# A minibinder against D-aminoacyl-tRNA deacylase

The target was D-aminoacyl-tRNA deacylase from *Thermodesulfobacterium geofontis*, an enzyme that removes D-amino acids mistakenly attached to tRNA.

Target sequence: MKLVIQRIKNASVLVNSQIISEIGQGLLVFACAEKGDDERILDWVAEKLVNLRIFSDKEGKLNLSIKDVGGEILLVSNFTVCGFLKKGTRPTFHLAESPEIAKNLLQKLAQKIREKGVSVKEGVFGAYMEVKLINDGPVTIYLEYPHNP

Starting binder, 93 residues: GEAVVYLKVDKKDNSAELRIPMPDGSLMILTPNMGAKSKKEKELDKLLDQMASFLANYAKDNKLNIKLFADKKAKKEAKKFAKKLKKEMKKLQ

Co-folded model of the target and the binder:
């Protein structure tokens, strides 16, 4: 699975100019499910997202998790996160999972995050979405598991 | 385990990147930025402080030893970062 994670002041997903989901302080997560993603990978990703200490304490140090600040996750499916260039000019989209399986995997990921005590709101899988956000920092994390060098 | 961490610093933009390939087969890339218009060395130092606190917590939470590498262009900044990281890790003991 490949993820782009942004620390936000607020974020929203719009479909046909209507707000479908919206959060305040927390993380906006763009996720691409990859071929071979399974329960173990989803457990790993959920654990990382809820424990990642990227929120500032009173001294401005990155010591607080999303749980510590009572934040929410907005989880958005985005297969184009899987299509980046390493050294060549050719993006690699073939690693992205099929839509039917990816939808199921991302629903499972959201469930696993909720089971760890963090509120999750979702986009609309397969829809054209407008995503509004204020990146707080900015702070952006790219995360992949497994890592294929 | 051991995490091999790569530090990249751009003084022109006051930006930095941590690349953290992990023994568990994951990759994390953290890219904090203090704003494109700030050219002040104090702003870069604050950025390195934030990155050091993040990496120290990440290392403790995952029971990792950190092996730090940096771009040759950023040797001074890498020394500062290593010192900040050591300080933050000591606080967490």
């Amino acid at each position: 699975m490949k993820l782009v994670i942004q620390r936000i002041k607020n974020a929203s997903v719009l479909v046909n100019s209507q707000i479908i989901s919206e959060i305040g302080q927390g993380l906006l997560v763009f996720a691409c499910a990859e071929k071979g993603d399974d329960e173990r990978i989803l457990d790993w990703v959920a654990e990382k997202l809820v424990n990642l200490r990227i929120f500032s304490d009173k001294e401005g140090k990155l010591n607080l998790s999303i749980k510590d600040v009572g934040g929410e996750i907005l989880l958005v499916s985005n297969f184009t996160v899987c299509g980046f260039l390493k050294k060549g000019t050719r993006p690699t989209f073939h690693l992205a999972e099929s839509p039917e399986i990816a939808k199921n995997l991302l629903q499972k990921l959201a469930q696993k995050i909720r089971e760890k005590g963090v509120s999750v709101k979702e986009g609309v899988f397969g829809a054209y979405m407008e995503v509004k956000l204020i990146n707080d920092g900015p702070v952006t994390i790219y995360l992949e598991y497994p890592h294929n060098p | 385990g051991e995490a091999v961490v790569y530090l990249k610093v751009d003084k022109k933009d006051n930006s930095a990147e941590l690349r953290i390939p992990m023994p568990d087969g994951s990759l994390m890339i953290l890219t904090p930025n203090m704003g494109a218009k700030s050219k002040k060395e104090k702003e870069l130092d604050k950025l390195l402080d934030q990155m050091a606190s993040f990496l120290a917590n990440y290392a403790k939470d995952n029971k990792l030893n950190i092996k730090l590498f940096a771009d040759k262009k950023a040797k001074k900044e890498a020394k500062k970062f290593a010192k900040k990281l050591k300080k933050e890790m000591k606080k967490l003991q």

The site comprised the target's strand from Val139 to Tyr145, a helix bearing Trp44 and Lys48, and a loop running from Leu52 to Asn63. The starting binder paired its third strand with the target's strand and laid its first helix against the loop. All structures and changes in binding described here were computed from modelled interfaces, and none was measured.

## 1. Position 22

With glycine in place of Met22, in the binder's second strand, the predicted effect was positive, and the variant became the working design. Neither residue made a lasting contact with the target. Nearby, binder Asp24 lost its hold on target Trp44, and binder Gly25 its backbone hydrogen bond to target His147. These losses did not explain the gain.

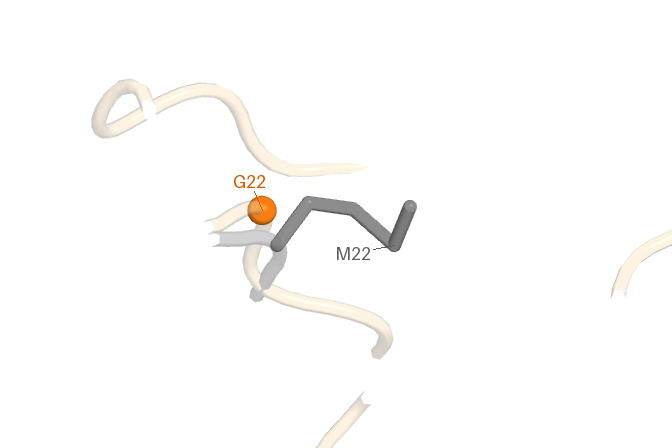
Glycine in place of binder Met22, with no target residue near enough to draw; in the close-ups, old side chains are gray, new ones orange and target residues blue. These views use one predicted model apiece and draw its polar contacts as dashes; the text follows the consensus of the predictions, so the two can differ.

## 2. Position 24

Glutamate in place of Asp24 had a strongly negative predicted effect and was discarded. The aspartate, in a binder loop, had rested against target Tyr145; the variant could not be placed reliably on the target. The substitution kept the charge and added only a methylene group, so the cause was unclear.

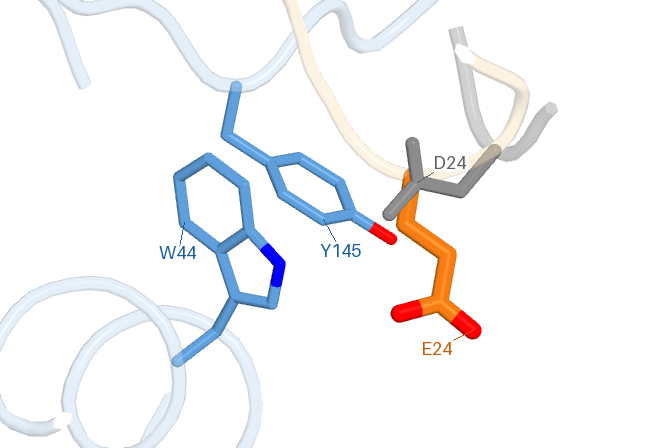
Glutamate in place of binder Asp24, with target Trp44 and Tyr145.

## 3. Position 88

For arginine in place of Glu88, the predicted effect was negative, so glutamate stayed. From the binder's second helix it had formed a salt bridge with target Lys61, whereas arginine found no stable partner. Binder Phe54 and Tyr58 also lost contact with target Leu62 and Leu52, respectively. Reversing the charge near a lysine probably loosened this side of the interface.

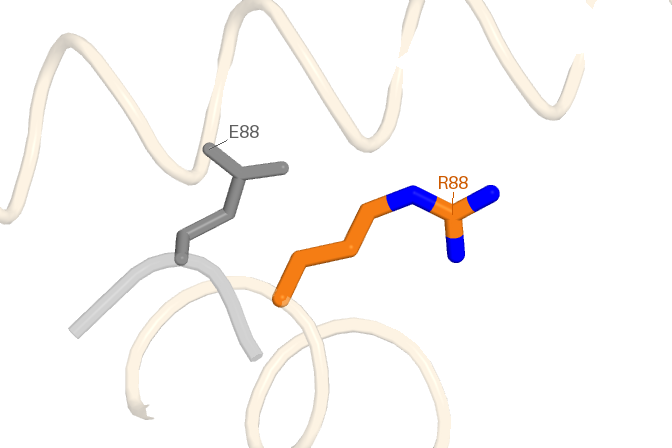
Arginine in place of binder Glu88, with the old binder laid onto the new pose and no target residue near enough to draw.

## 4. Position 57

Lysine in place of Asn57, in the first helix, gave a negative predicted effect and was dropped. The asparagine had lain against target Arg53 and hydrogen-bonded to target Asn63 and the backbone of Leu62. Lysine still touched Arg53 and Asn63 but made neither bond. A short amide, able both to donate and to accept hydrogen bonds, apparently suited this loop better.

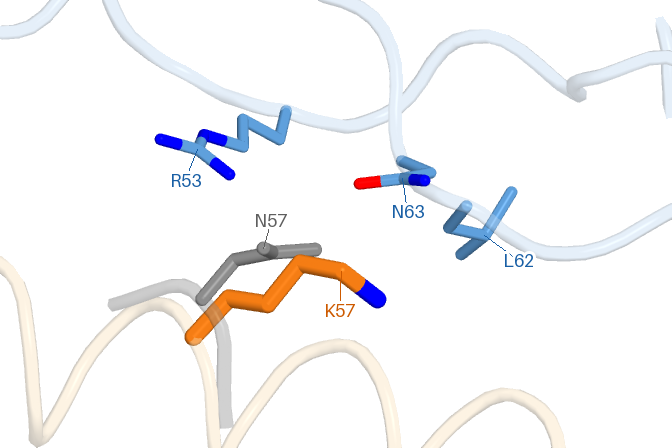
Lysine in place of binder Asn57, with target Arg53, Leu62 and Asn63.

## 5. Position 28

The predicted effect of leucine in place of Met28 was positive, and leucine entered the working design. On the pairing strand, methionine had reached target Leu52, Ile141 and Leu143. Leucine retained the latter two, and touched Leu52 as well in later models. Its less flexible side chain may have filled this hydrophobic patch at a smaller entropic cost.

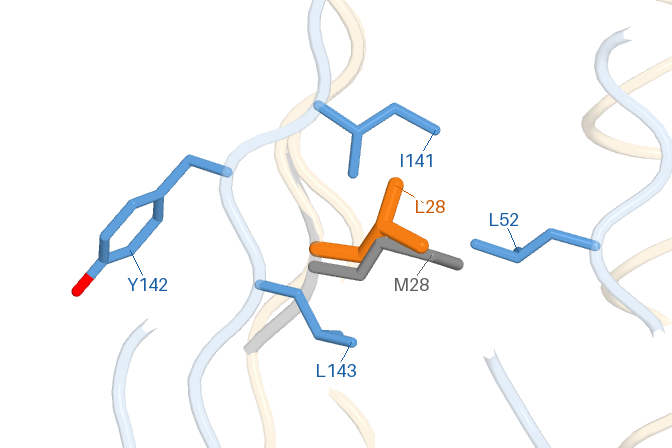
Leucine in place of binder Met28, with target Leu52, Ile141, Tyr142 and Leu143.

## 6. Positions 32 and 33

Leucine in place of Pro32, together with glycine in place of Asn33, had a strongly positive predicted effect, and both were carried forward. Proline had only grazed target Pro138 and Val139, whereas leucine nestled against target Leu62 and Val139. Glycine gave up asparagine's packing on Pro138 but preserved the backbone hydrogen bond to it. Added hydrophobic burial was a plausible cause, although the two substitutions were not tested separately.

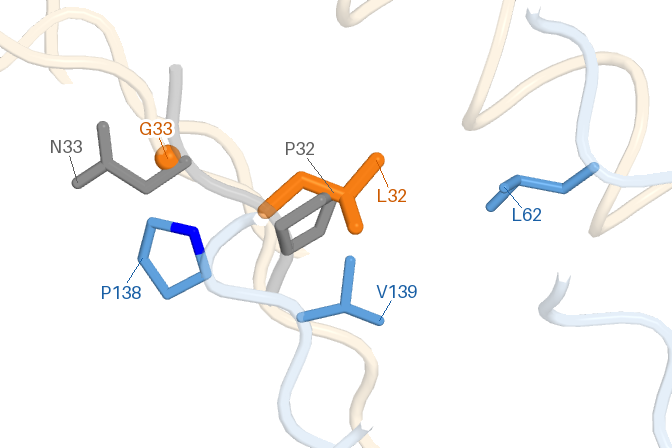
Leucine in place of binder Pro32 and glycine in place of Asn33, with target Leu62, Pro138 and Val139.

## 7. Position 33

Serine in place of Gly33 was neutral in its predicted effect, and the working design kept glycine. Both residues made the same backbone hydrogen bond to target Pro138. This end of the strand evidently had room for a small side chain without drawing any benefit from it.

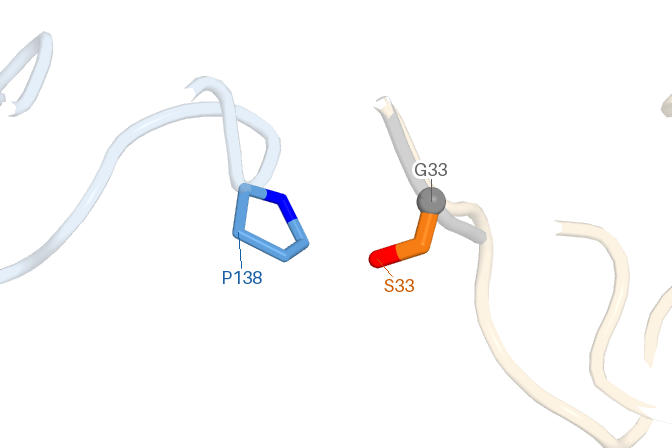
Serine in place of binder Gly33, with target Pro138.

## 8. Positions 27 and 54

A variant with isoleucine in place of Leu27 and asparagine in place of Phe54 had a strongly negative predicted effect and was set aside. No dependable complex emerged. Leu27 had paired with and leaned on target Glu144, while Phe54, on the first helix, had covered target Leu52, Leu62 and Ile141. Putting a polar amide into that hydrophobic cluster seemed the likelier fault, but the isoleucine could not be excluded.

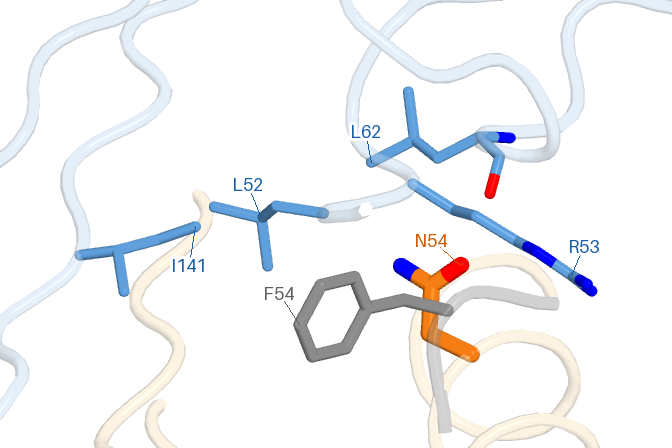
Asparagine in place of binder Phe54, with target Leu52, Arg53, Leu62 and Ile141.

## 9. Position 31

Glutamine in place of Thr31 left predicted binding essentially unchanged and was not adopted. The backbone hydrogen bond to target Thr140 persisted. Strand pairing uses main-chain atoms, which probably explained why either polar side chain served.

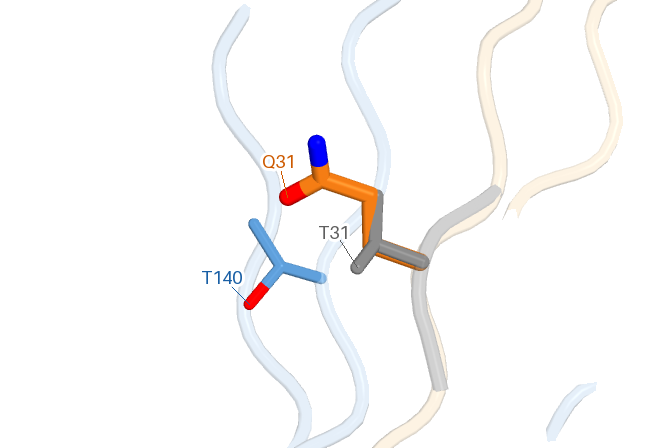
Glutamine in place of binder Thr31, with target Thr140.

## 10. Position 26

With leucine in place of Ser26, the predicted effect was negative, and serine remained. Both residues sat against target Trp44 and Tyr145, so the contacts offered no clear explanation. Aromatic neighbours often welcome leucine, but space at this end of the strand may have been limited.

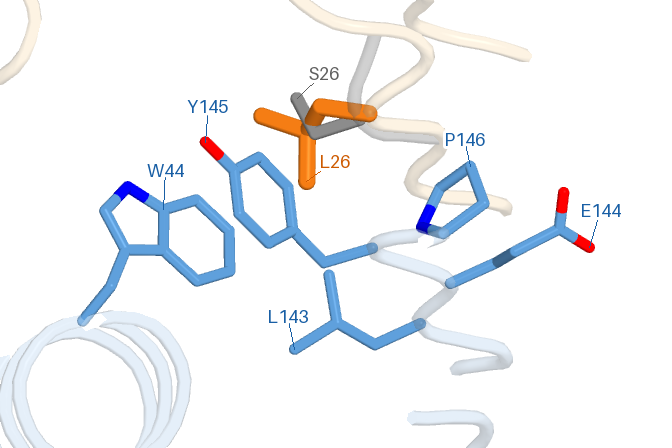
Leucine in place of binder Ser26, with target Trp44, Leu143, Glu144, Tyr145 and Pro146.

## 11. Positions 24 and 33

Combining glutamate in place of Asp24 with serine in place of Gly33 gave a neutral predicted effect, and neither was kept. Glutamate maintained the packing on target Tyr145, adding a hydrogen bond to it and a salt bridge with target Arg40. Serine preserved the backbone bond to target Pro138, but binder Phe54 lost contact with target Ile141. The contrast with variant 2 suggested that tolerance of glutamate depended on the rest of the binder.

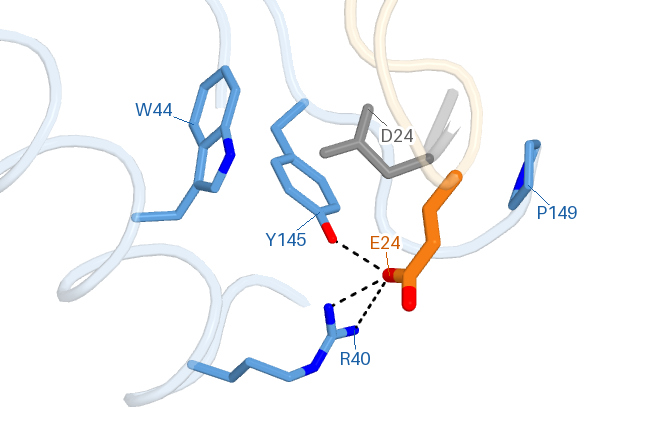
Glutamate in place of binder Asp24, with target Arg40, Trp44, Tyr145 and Pro149.

## 12. Position 30

Lysine in place of Leu30 produced a strongly negative predicted effect and was rejected. Leucine had packed against target Ile141 from the middle of the pairing strand; with lysine, the binder's placement became uncertain. Burying a charge on this hydrophobic face would mean stripping away its water, probably with little compensation.

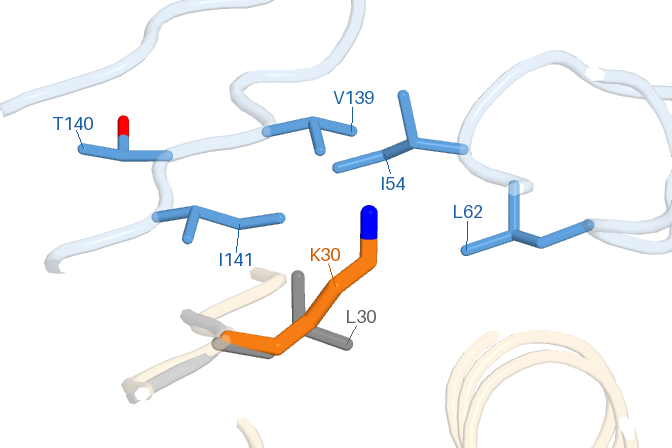
Lysine in place of binder Leu30, laid onto the earlier design's pose, with target Ile54, Leu62, Val139, Thr140 and Ile141.

## 13. Position 27

The predicted effect was negative for alanine in place of Leu27, so leucine was retained. Alanine still touched target Glu144 and kept the backbone hydrogen bond to it, although binder Phe54 slipped from target Ile141. The methyl group presumably buried less surface than leucine and may have supported the strand less well.

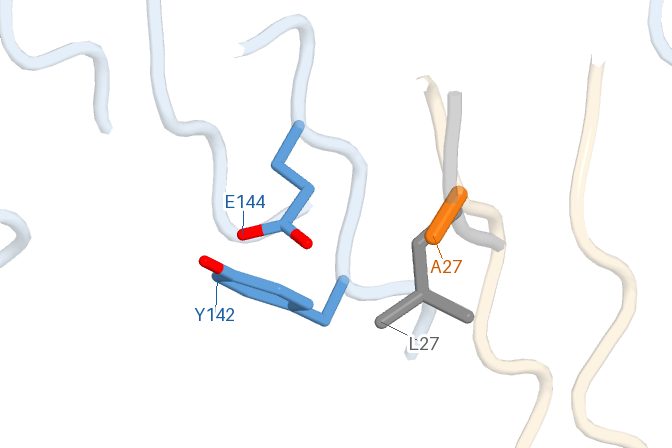
Alanine in place of binder Leu27, with target Tyr142 and Glu144.

## 14. Positions 28 and 50

Phenylalanine in place of Leu28, paired with glutamate in place of Gln50, had a negative predicted effect and went no further. The ring met the same target residues as leucine: Leu52, Ile141 and Leu143. On the first helix, glutamate stayed against target Leu62 but lost glutamine's hydrogen bond to the backbone of target Gly60. Binder Asp24 and Ser26 also parted from target Tyr145. Crowding by the ring, the missing bond or both could have been responsible.

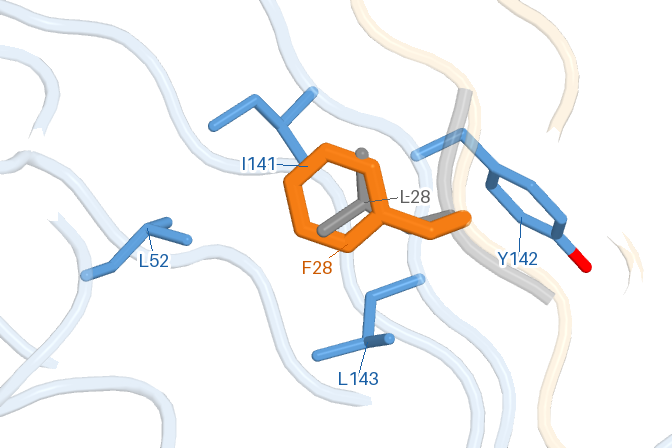
Phenylalanine in place of binder Leu28, with target Leu52, Ile141, Tyr142 and Leu143.

## 15. Positions 32 and 54

With asparagine in place of Leu32 and histidine in place of Phe54, the predicted effect was strongly negative, and the working design stood. The variant yielded no credible binding arrangement. Both original side chains had packed on target Leu62, with Leu32 also reaching Val139, and Phe54 reaching Leu52 and Ile141. Making both more polar probably undermined the hydrophobic core, though their shares could not be separated.

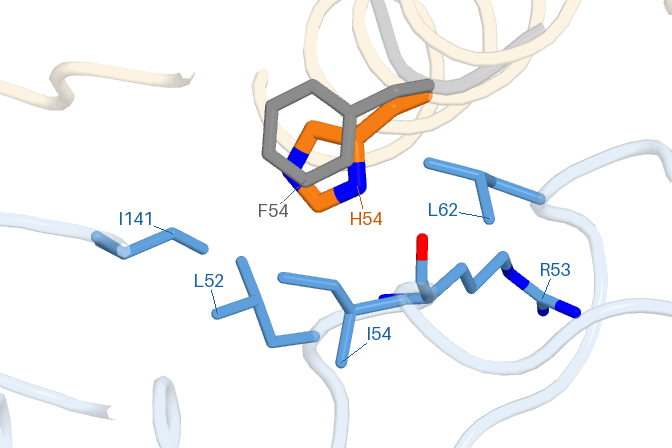
Histidine in place of binder Phe54, laid onto the earlier design's pose, with target Leu52, Arg53, Ile54, Leu62 and Ile141.

## 16. Position 50

Isoleucine in place of Gln50 had a negative predicted effect and was not carried forward. It kept the contact with target Leu62, but its side chain could not hydrogen-bond to the backbone of target Gly60. Binder Ser53 also shifted its hydrogen bond from the Leu62 backbone to target Asn63. As with glutamate in variant 14, the result suggested that glutamine's hydrogen-bond donor was useful here.

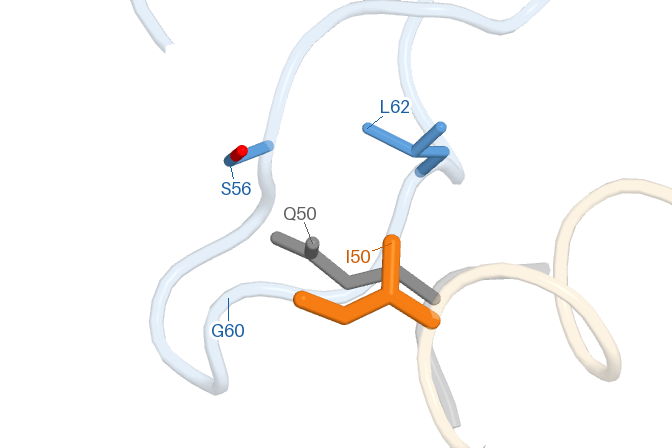
Isoleucine in place of binder Gln50, with target Ser56, Gly60 and Leu62.

## 17. Positions 28 and 54

For phenylalanine in place of Leu28 with glutamate in place of Phe54, the predicted effect was strongly negative, and both were discarded. The original residues had shared target Leu52 and Ile141; the variant had no trustworthy fit. Since variant 14 had still docked with Phe28, suspicion fell mainly on the carboxylate introduced among hydrophobic side chains.

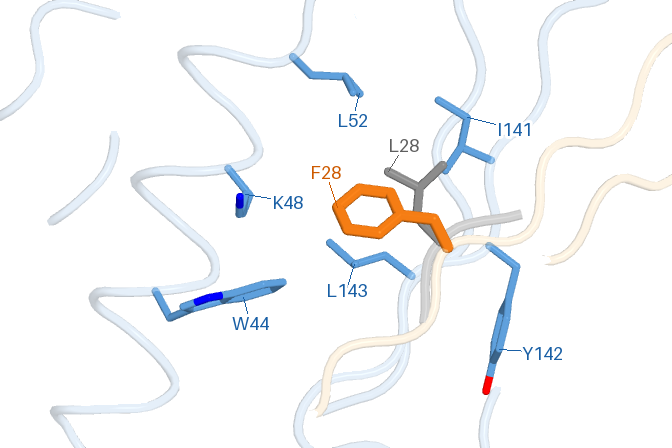
Phenylalanine in place of binder Leu28, with target Trp44, Lys48, Leu52, Ile141, Tyr142 and Leu143.

## 18. Position 29

Phenylalanine in place of Ile29 had a negligible predicted effect, so isoleucine stayed. Both residues packed against target Tyr142 and paired with its backbone. New contacts from binder Gly25 and Leu27 to target His147 brought no evident advantage. This outer face of the strand seemed to accept either hydrophobic shape.

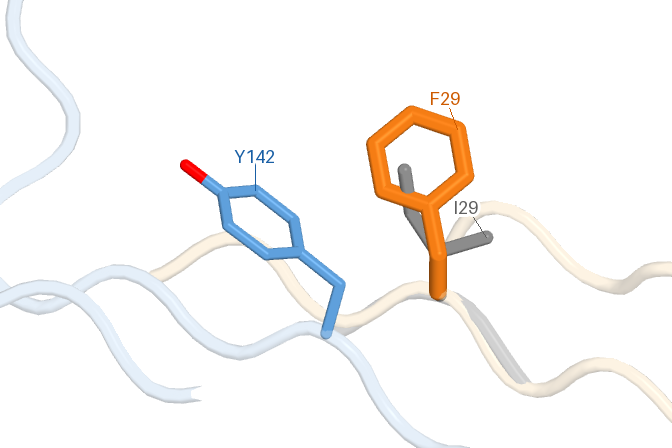
Phenylalanine in place of binder Ile29, with target Tyr142.

## The final design and the target's preferences

The best design was variant 6, carrying Gly22, Leu28, Leu32 and Gly33. Its interface was modelled with confidence, and its predicted binding was far better than that of the starting binder.

Final binder: GEAVVYLKVDKKDNSAELRIPGPDGSLLILTLGMGAKSKKEKELDKLLDQMASFLANYAKDNKLNIKLFADKKAKKEAKKFAKKLKKEMKKLQ

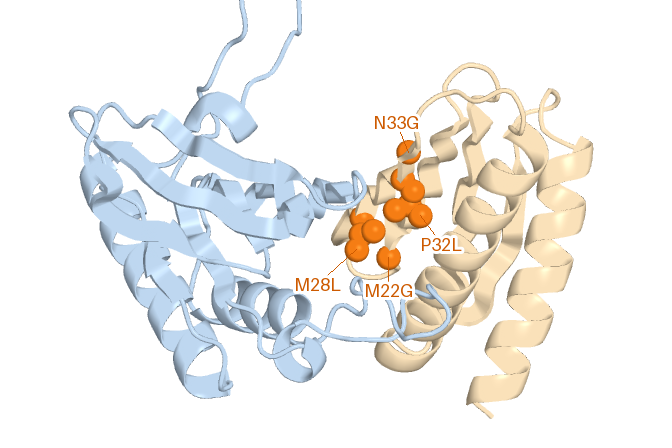
The whole final complex, with the target pale blue, the binder pale orange and the side chains that differ from the start as orange spheres.

The predictions favored a binder strand paired with target Pro138, Thr140, Tyr142 and Glu144, beside a hydrophobic core. Leucines at binder positions 28, 30 and 32, together with Phe54, covered target Leu52, Leu62, Val139, Ile141 and Leu143. Every variant that put a polar or charged residue into this core lost its reliable fit, although only position 30 was tested that way alone.

Around the core, the predictions favored amides at binder positions 50 and 57 to hydrogen-bond with the target's loop, and an acid at 88 to meet target Lys61. They preferred serine to leucine at 26 and leucine to alanine at 27. Positions 29, 31 and 33 tolerated the alternatives tried, while 24 depended on context. The changes to avoid, on this modelled evidence, were polarity in the core, charge reversal opposite Lys61 and loss of the hydrogen bonds to the loop.